# Swapping side chains on a minibinder for a putative pre-16S rRNA nuclease

The target is a bacterial putative pre-16S rRNA nuclease.

Target sequence: MSYFVIEPKDYNLRFMRKTAKLEYYLGLDYGRSKVGLAVADSETKIAFAHKTIYNNKNFIETLRGIVKEEQIDRIIIGKLNYAGENKKAFEAEEIGETLEKELGIAVEYQEEMFSTKMAENNLKERGAKKIKKLDNQEAARIILQSWLDKSEK

Starting binder sequence: MTKKEARQREMWLLWKAMHQIGRIEKVMLEENEVDEEILAFLDMVKDELKEMLLELAKEEAEENQ

A model of the two together, with the target as the first chain:
Amino acid sequence: MSYFVIEPKDYNLRFMRKTAKLEYYLGLDYGRSKVGLAVADSETKIAFAHKTIYNNKNFIETLRGIVKEEQIDRIIIGKLNYAGENKKAFEAEEIGETLEKELGIAVEYQEEMFSTKMAENNLKERGAKKIKKLDNQEAARIILQSWLDKSEK
Amino acid sequence: MTKKEARQREMWLLWKAMHQIGRIEKVMLEENEVDEEILAFLDMVKDELKEMLLELAKEEAEENQ
């Protein structure tokens, strides 16, 4: 207690350096049945698996609550691009436009490549024995972390 | 719980603490009167949590080489 005395003037100088706005991000692995969610911030730039929710009729309102609770500034949606045909890529863009309209929030897309294989490897390294149950959240984390890593360049 | 899982849990808890402090600060800044000394203290706590989180992340990266 008596070892660290910080003057009020020192506090103010440190906070004047902190003018950059902290932003929060939500990563989505959008599926027809389940949606994986991940969270991150603009300062640490580390993505965390958050939760998996059901893609049901209440999906938009469930997501609205999460966006408000977690103070999300931007949503990042995984988009699979396969040559020739990709119904999932169009579904990602459709839901992204819906979320932007309904939630009034910025939406970006991150191309997914090998995301399922990466999710399995990460879960194995963490000792997970029921990989199938955790794939959605980890896939969302991988999507979000990939977006964060690309944004640094 | 493995050592890697314990570290990941600690990183998540640190991040969550930073996030909750950030929510409090946002509410304070939206008020007409803001106690700048309390705001300054909360920012110092956030910075300490961030440093702890980044140190754990560095340890994780070194173990995954």
């Amino acid at each position: 207690m008596s070892y660290f005395v910080i003057e009020p003037k020192d506090y103010n100088l440190r906070f004047m350096r902190k003018t950059a706005k902290l932003e929060y991000y939500l990563g989505l692995d959008y599926g027809r049945s389940k949606v994986g969610l991940a969270v991150a911030d603009s300062e640490t730039k580390i993505a965390f698996a958050h939760k998996t929710i059901y893609n049901n009729k209440n999906f938009i309102e469930t997501l609205r609550g999460i966006v408000k609770e977690e103070q999300i500034d931007r949503i990042i949606i995984g988009k699979l691009n396969y040559a020739g045909e990709n119904k999932k890529a169009f579904e990602a863009e459709e839901i992204g436009e819906t979320l932007e309209k309904e939630l009034g929030i910025a939406v970006e897309y991150q191309e997914e490549m090998f995301s399922t294989k990466m999710a399995e490897n990460n879960l194995k390294e963490r000792g997970a024995k029921k990989i199938k149950k955790l794939d959605n959240q980890e896939a969302a984390r991988i999507i979000l972390q990939s977006w964060l890593d690309k944004s640094e360049k | 719980m493995t050592k890697k899982e314990a570290r990941q849990r600690e990183m998540w808890l640190l991040w969550k603490a930073m996030h909750q402090i950030g929510r409090i600060e946002k509410v304070m800044l939206e008020e007409n009167e803001v106690d700048e000394e309390i705001l300054a203290f909360l920012d110092m706590v956030k910075d300490e949590l961030k440093e702890m989180l980044l140190e754990l992340a560095k340890e994780e990266a070194e173990e995954n080489q």

All structures and changes in binding described here are computed predictions, and none has been checked by measurement.

## M18F and K50Q

Rank the variant carrying M18F and K50Q against the starting design: which binds more strongly?

Result: The starting design is predicted to bind more strongly, so it remains the template, the best design so far and the one that receives the next swaps.

In binder helix 1, M18 rests against target T44, while the larger F18 also reaches target L22 and D41. In helix 2, K50 forms a salt bridge with target E43, whereas neutral Q50 hydrogen-bonds to that residue's backbone and touches T44. Losing the charge pair may outweigh the added packing, though the two effects cannot be separated here.

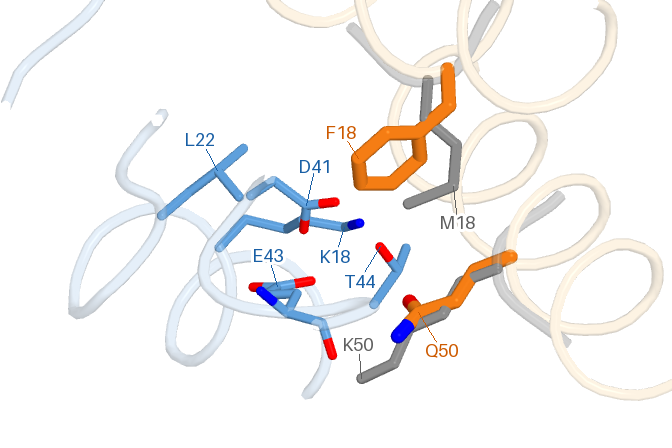
M18F and K50Q near target K18, L22, D41, E43 and T44, with old side chains in gray, new ones in orange and target residues in blue. Only one of the repeated predictions is pictured each time, with dashes for its possible hydrogen bonds; a bond that most other predictions lack is treated as absent in the text.

## K16N and R23Y

What happens to affinity when K16N and R23Y enter helix 1?

Result: Predicted affinity falls, and the template stays.

Binder K16 pairs with the negative charge of target E70, but the shorter, uncharged N16 finds no lasting partner. Y23 lies against target Q71 as R23 does, and binder F41 gains contact with target I6. The missing salt bridge is a plausible cause, although either swap could contribute.

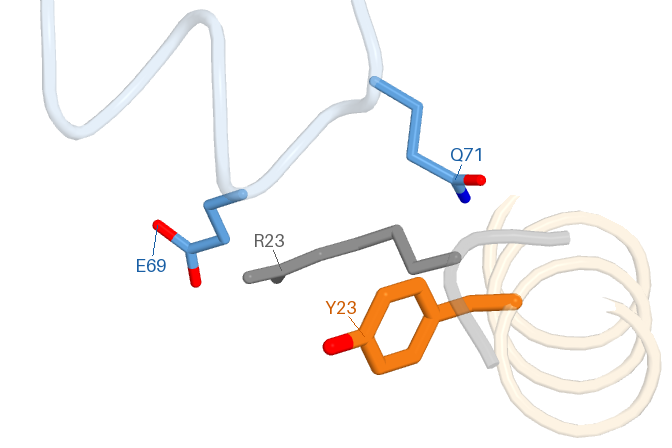
R23Y beside target E69 and Q71.

## L39W and K46H

Evaluate L39W with K46H, both in helix 2: better binder, worse binder or equivalent?

Result: A better binder, by prediction. Both swaps join the template.

Binder L39 only grazes target F15, whereas W39 settles against it. Position 46 stays peripheral, brushing target L22 as lysine and target K18 and E43 as histidine. Tryptophan's broad ring suits an aromatic neighbour and may explain the gain, but neither swap is tested alone.

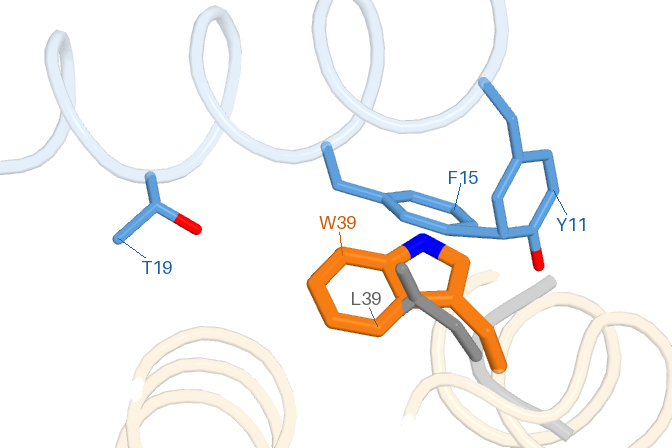
L39W near target Y11, F15 and T19, with the old binder overlaid on the new pose.

## K50N

Does K50N, in helix 2, favour or disfavour binding?

Result: It is predicted to disfavour binding, so the template keeps K50.

The lysine lies along target E43 and forms a salt bridge with it. Asparagine scarcely reaches target E43 or T44, and binder V34 also loses contact with target Y11. This single swap suggests that length and positive charge matter here, consistent with the earlier variant containing K50Q.

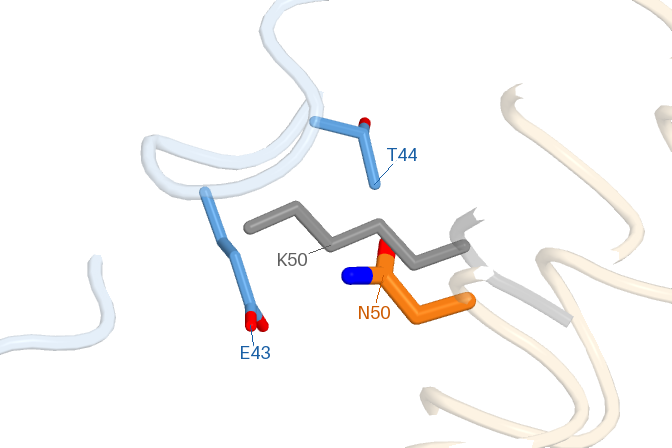
K50N beside target E43 and T44.

## M11V and W39L

After M11V in helix 1 and W39L in helix 2, how well does the binder bind?

Result: Far less well, according to the prediction. Neither swap is kept.

In the template, binder M11 meets target F48 and binder W39 meets target F15. The variant cannot be placed reliably on the target, so its contacts are unknown. Shrinking both side chains probably weakens the packing at separate aromatic patches at once.

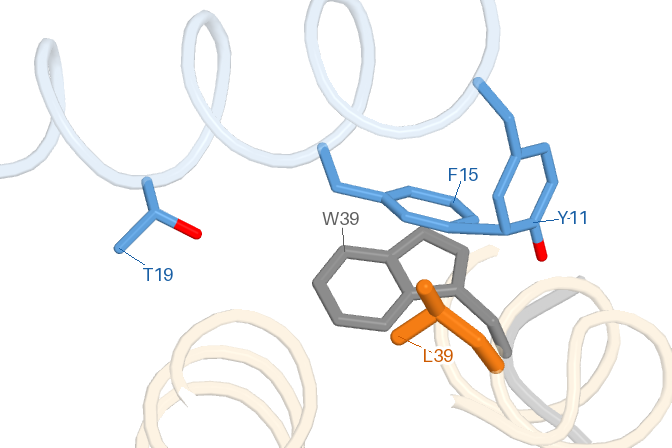
W39L near target Y11, F15 and T19, with the variant overlaid on the earlier design's pose.

## E36D and L53K

Is the version with E36D and L53K, both in helix 2, a better binder than the template?

Result: No, it is predicted to be far poorer, and the template stands.

Binder E36 touches target Y11 and makes a backbone hydrogen bond to it, while binder L53 nestles among target T44, I46 and F48. The variant yields no trustworthy bound arrangement. Putting a charged lysine against that largely nonpolar patch is likely to be costly, though shortening residue 36 may also matter.

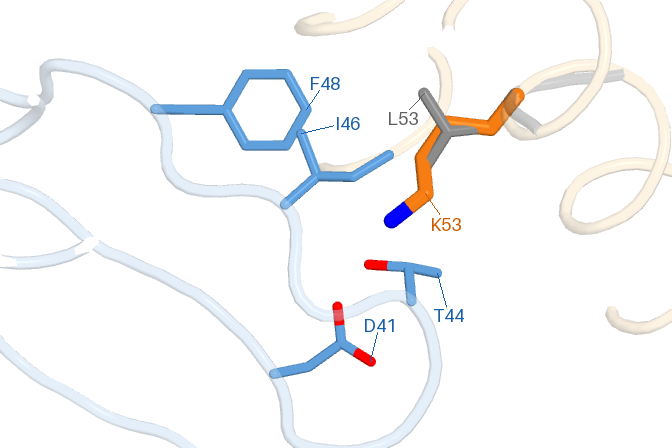
L53K near target D41, T44, I46 and F48, with the variant overlaid on the earlier design's pose.

## E36F

Which binds more strongly, the E36F variant or the template?

Result: The variant appears stronger in the prediction, and F36 is carried forward.

At this helix 2 position, phenylalanine gives up the backbone hydrogen bond to target Y11 but lies against both Y11 and N12. Elsewhere, binder M18 meets target T44, binder R23 hydrogen-bonds to the backbone of target E69, and binder K26 pairs with target D73. Binder W15, K16 and V34 lose their respective links to target Y24, E70 and Y11. The ring may cover the local surface better than glutamate does, but the distant adjustments could share in the gain.

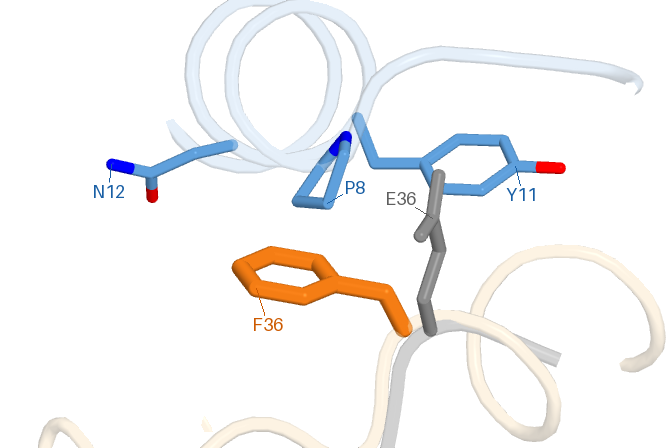
E36F near target P8, Y11 and N12, with the old binder overlaid on the new pose.

## L54P

What does L54P, in helix 2, do to affinity?

Result: Computed affinity falls sharply, and L54 stays.

Both leucine and proline touch target T44, but the binder shifts position. Binder K26, M28 and L29 lose their respective links to target D73, F15 and M16, while binder W15 gains target Y24 and binder D47 pairs with target R14. Proline lacks the backbone NH needed for helical hydrogen bonding, so a distorted helix is a reasonable explanation.

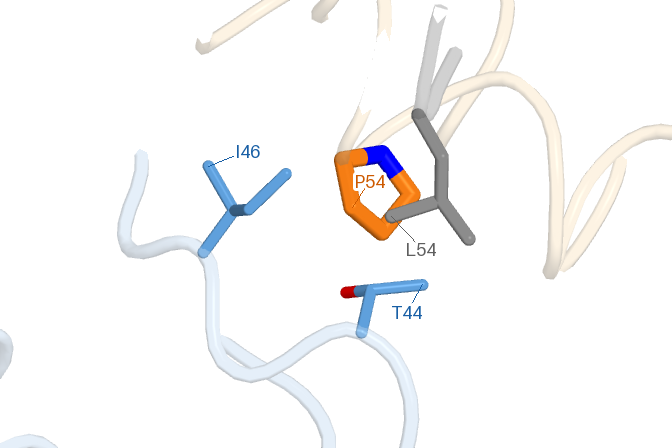
L54P beside target T44 and I46.

## E37K

Does E37K make a better binder, a worse one or an equivalent one?

Result: About equivalent, as modelled. The template keeps E37.

Neither glutamate nor lysine holds a persistent contact with the target from this helix 2 position. That is probably why even a charge reversal makes little difference.

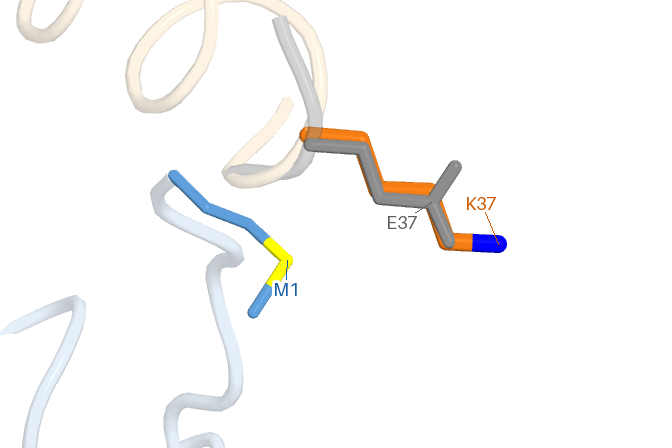
E37K shown with target M1.

## H46Y

Is binding favoured or disfavoured by H46Y, in helix 2?

Result: Predicted binding is disfavoured, so H46 remains.

In the current template, H46 both hydrogen-bonds to target E43 and fits against it. Tyrosine keeps only the hydrogen bond. Other contacts are traded: binder K50 gains a salt bridge to target E43, for example, while binder K26 loses its bridge to target D73. The smaller histidine may fit better, but these mixed changes give no clear cause.

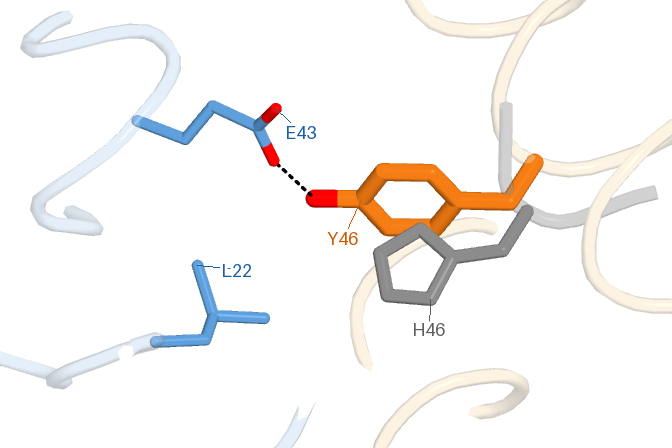
H46Y beside target L22 and E43.

## E25A, K26P and L29M

With E25A, K26P and L29M in helix 1, how well does the binder bind?

Result: It is expected to bind less well, and the template is unchanged.

A25 sits more firmly against target F15 and T19 than E25 does. P26 loses the lysine's salt bridge to target D73 and its hydrogen bond to the backbone of target L22. M29 keeps target M16 but exchanges F15 and T19 for N12, and the binder as a whole moves. Proline may both remove useful polar links and disturb the helix, although its share is not isolated.

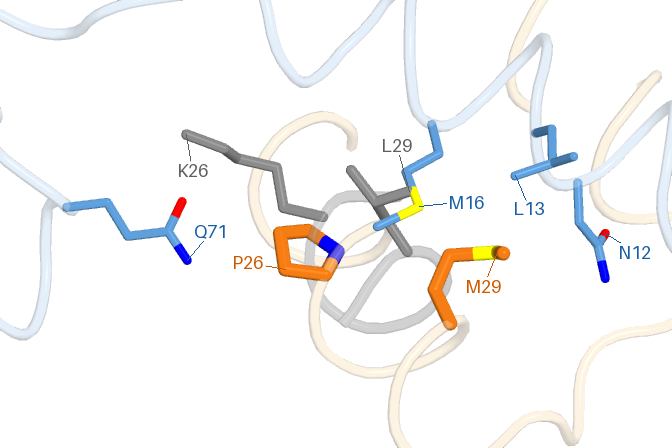
L29M and K26P near target N12, L13, M16 and Q71, with the old binder overlaid on the new pose.

## W15F, M18T and R23K

Does the version with W15F, M18T and R23K, all in helix 1, bind better than the template?

Result: No, it is a poorer binder in the prediction, and it is set aside.

Binder F15 preserves the tryptophan's packing with target V39, A40 and F48, but has no ring NH to donate a hydrogen bond to target D41. T18 leaves target T44 and only skims Y24. K23 still reaches target Q71 and the E69 backbone, but loses the arginine's salt bridge and packing with E69. Any of these losses could contribute.

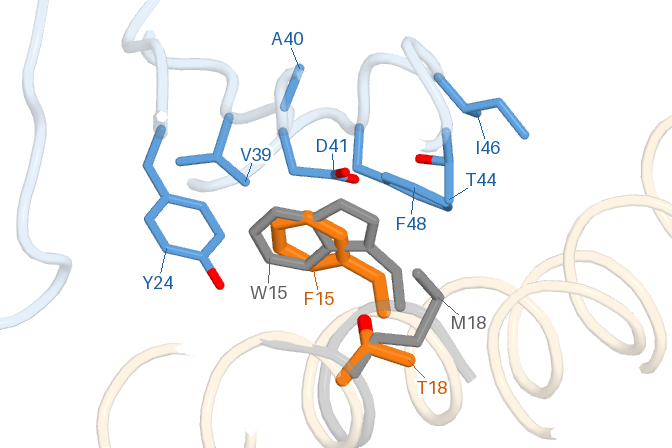
W15F and M18T among target Y24, V39, A40, D41, T44, I46 and F48.

## W15L

Rank W15L against the template: which holds the target more tightly?

Result: The template, by a wide predicted margin, so W15 stays.

From helix 1, the tryptophan spans target V39, A40 and F48 and hydrogen-bonds to D41. Leucine retains only F48. The binder shifts, and its H19 leaves target E70 for D41. This single swap suggests that W15 anchors the interface through its combination of a broad nonpolar face and a hydrogen-bond donor.

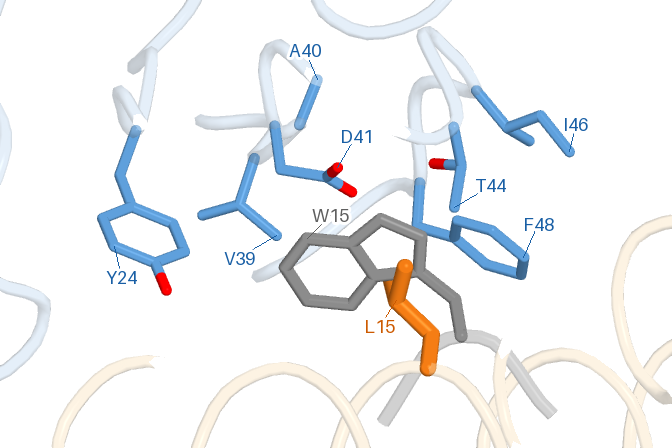
W15L among target Y24, V39, A40, D41, T44, I46 and F48.

## G22V, E25Q and K26R

How does affinity respond to G22V, E25Q and K26R in helix 1?

Result: Predicted affinity rises, and all three swaps enter the template.

Binder G22 hardly reaches target L22 and Y24, whereas valine fits against both. Q25 turns a glancing contact with target T19 into a hydrogen bond. R26 keeps the bond to the backbone of target L22 and gives up the D73 salt bridge, instead lying against target Y24 and hydrogen-bonding to Q71.

Elsewhere, binder K16 and K50 regain salt bridges with target E70 and E43, while binder M18, H19 and R23 lose some contacts. Filling the space beside glycine and adding polar partners plausibly both help, but no single swap can claim the credit.

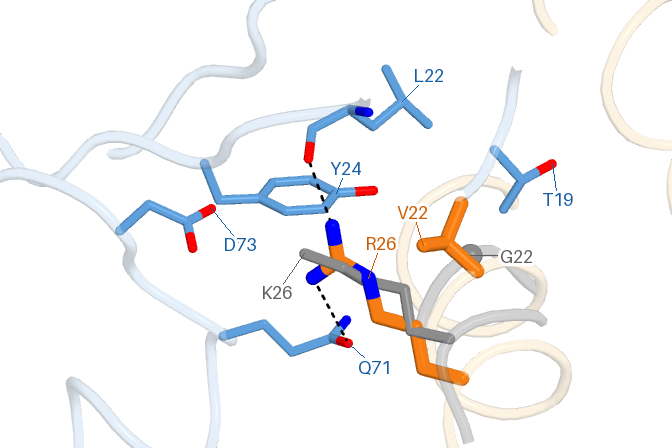
K26R and G22V near target T19, L22, Y24, Q71 and D73, with the old binder overlaid on the new pose.

## Q8Y and V22F

Judge Q8Y with V22F, both in helix 1: better, worse or equivalent?

Result: A worse binder, as computed. Neither swap is retained.

Binder Q8 only brushes target R126, while Y8 lies against target F48, R126 and R141 and hydrogen-bonds to the A49 backbone. F22 adds target T19 to the valine's contacts with L22 and Y24. However, binder R26 moves its packing from target Y24 to Q71, and binder R23 loses Q71. The larger ring at position 22 may crowd its neighbours, so added contacts need not mean a better fit.

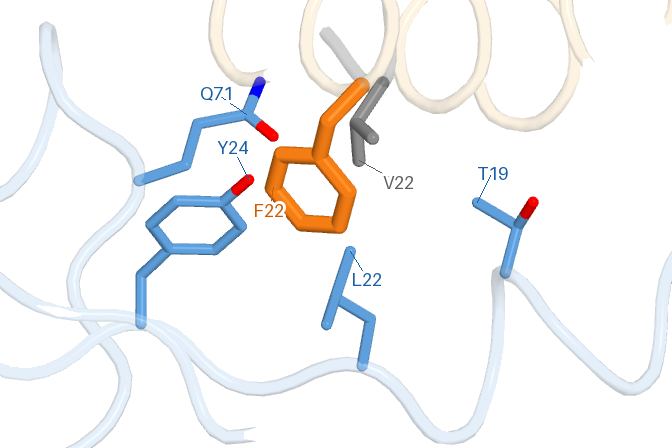
V22F beside target T19, L22, Y24 and Q71.

## V22F and A40V

Do V22F in helix 1 and A40V in helix 2 together favour or disfavour binding?

Result: They disfavour it in the prediction, and the template holds.

Here F22 keeps target L22 and Y24 and adds Q71, while V40 lacks even the alanine's faint contact with target F15. Binder R26 again loses target Y24, along with its bond to the L22 backbone, and binder K16 loses its salt bridge. The repeated displacement of R26 supports the crowding explanation, though V22F is never tested alone.

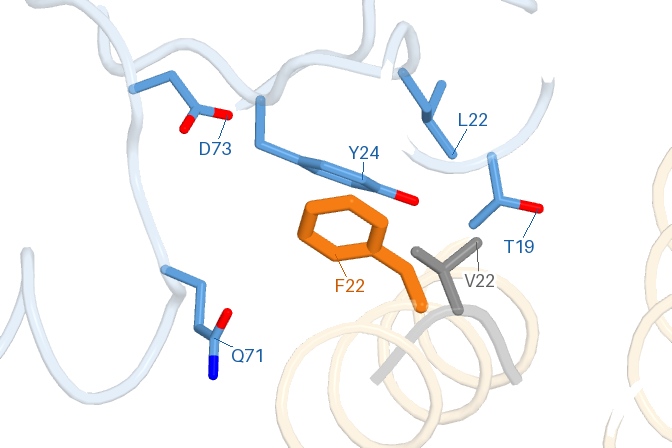
V22F beside target T19, L22, Y24, Q71 and D73.

## H19Y, R23H and D43Q

Is the variant with H19Y and R23H in helix 1 and D43Q in helix 2 a better binder than the template?

Result: No, it is predicted to be much poorer, and the swaps are dropped.

Like H19, Y19 sits among target Y24, E70 and Q71, but a hydrogen bond to the E69 backbone replaces those to E70 and Q71. H23 hydrogen-bonds to target Q71 where R23 rests against it, and Q43 bonds to target T19, which D43 only grazes. Binder H46 loses its bond to target E43, and binder K50 leaves target T44. The altered bonding at position 19 may matter, but the contacts do not explain so large a drop.

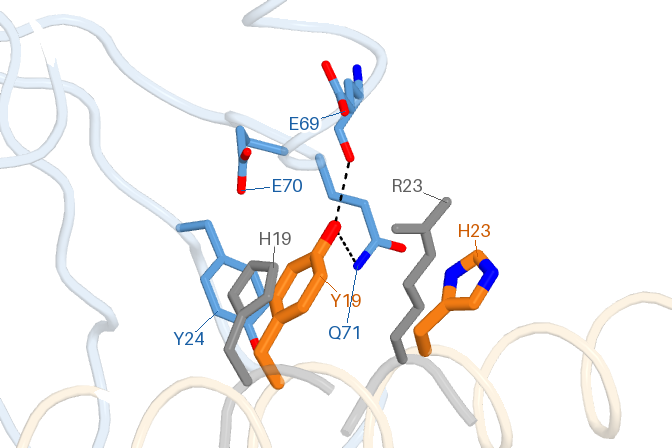
H19Y and R23H near target Y24, E69, E70 and Q71.

## What this target wants from a binder

The best design overall carries G22V, E25Q, K26R, E36F, L39W and K46H. It is predicted to bind far better than the starting design, and its interface is modelled with confidence.

Final binder sequence: MTKKEARQREMWLLWKAMHQIVRIQRVMLEENEVDFEIWAFLDMVHDELKEMLLELAKEEAEENQ

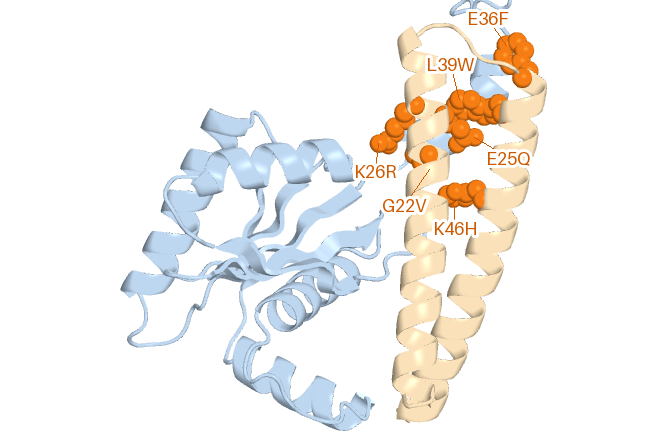
The whole final complex, with the target in pale blue, the binder in pale orange and side chains that differ from the start as orange spheres.

In binder helix 1, the predictions favour tryptophan at position 15, covering target Y24, V39, A40 and F48 while hydrogen-bonding to D41. Binder M11 and W12 extend this nonpolar patch. Further along, they favour a compact hydrophobic V22 against target L22 and Y24, together with hydrogen-bonding neighbours: H19 for target E70 and Q71, Q25 for target T19, and R26 for target Q71 and the L22 backbone.

In helix 2, they favour aromatic side chains at positions 36 and 39, with F36 against target N12 and W39 across target F15, M16 and T19. Nonpolar L53 appears to suit target T44 and I46, and histidine is preferred to tyrosine at position 46, beside target E43. Long, positive side chains at binder positions 50 and, less certainly, 16 complement target E43 and E70.

The predictions argue against proline within the helices, shrinking W15 and replacing K50 with a short neutral residue. Variants with several swaps also caution against a charge at binder position 53, a bulky ring at 22, smaller residues at 11 and 39, and changing 19, 23 and 43 together, although their individual costs remain uncertain.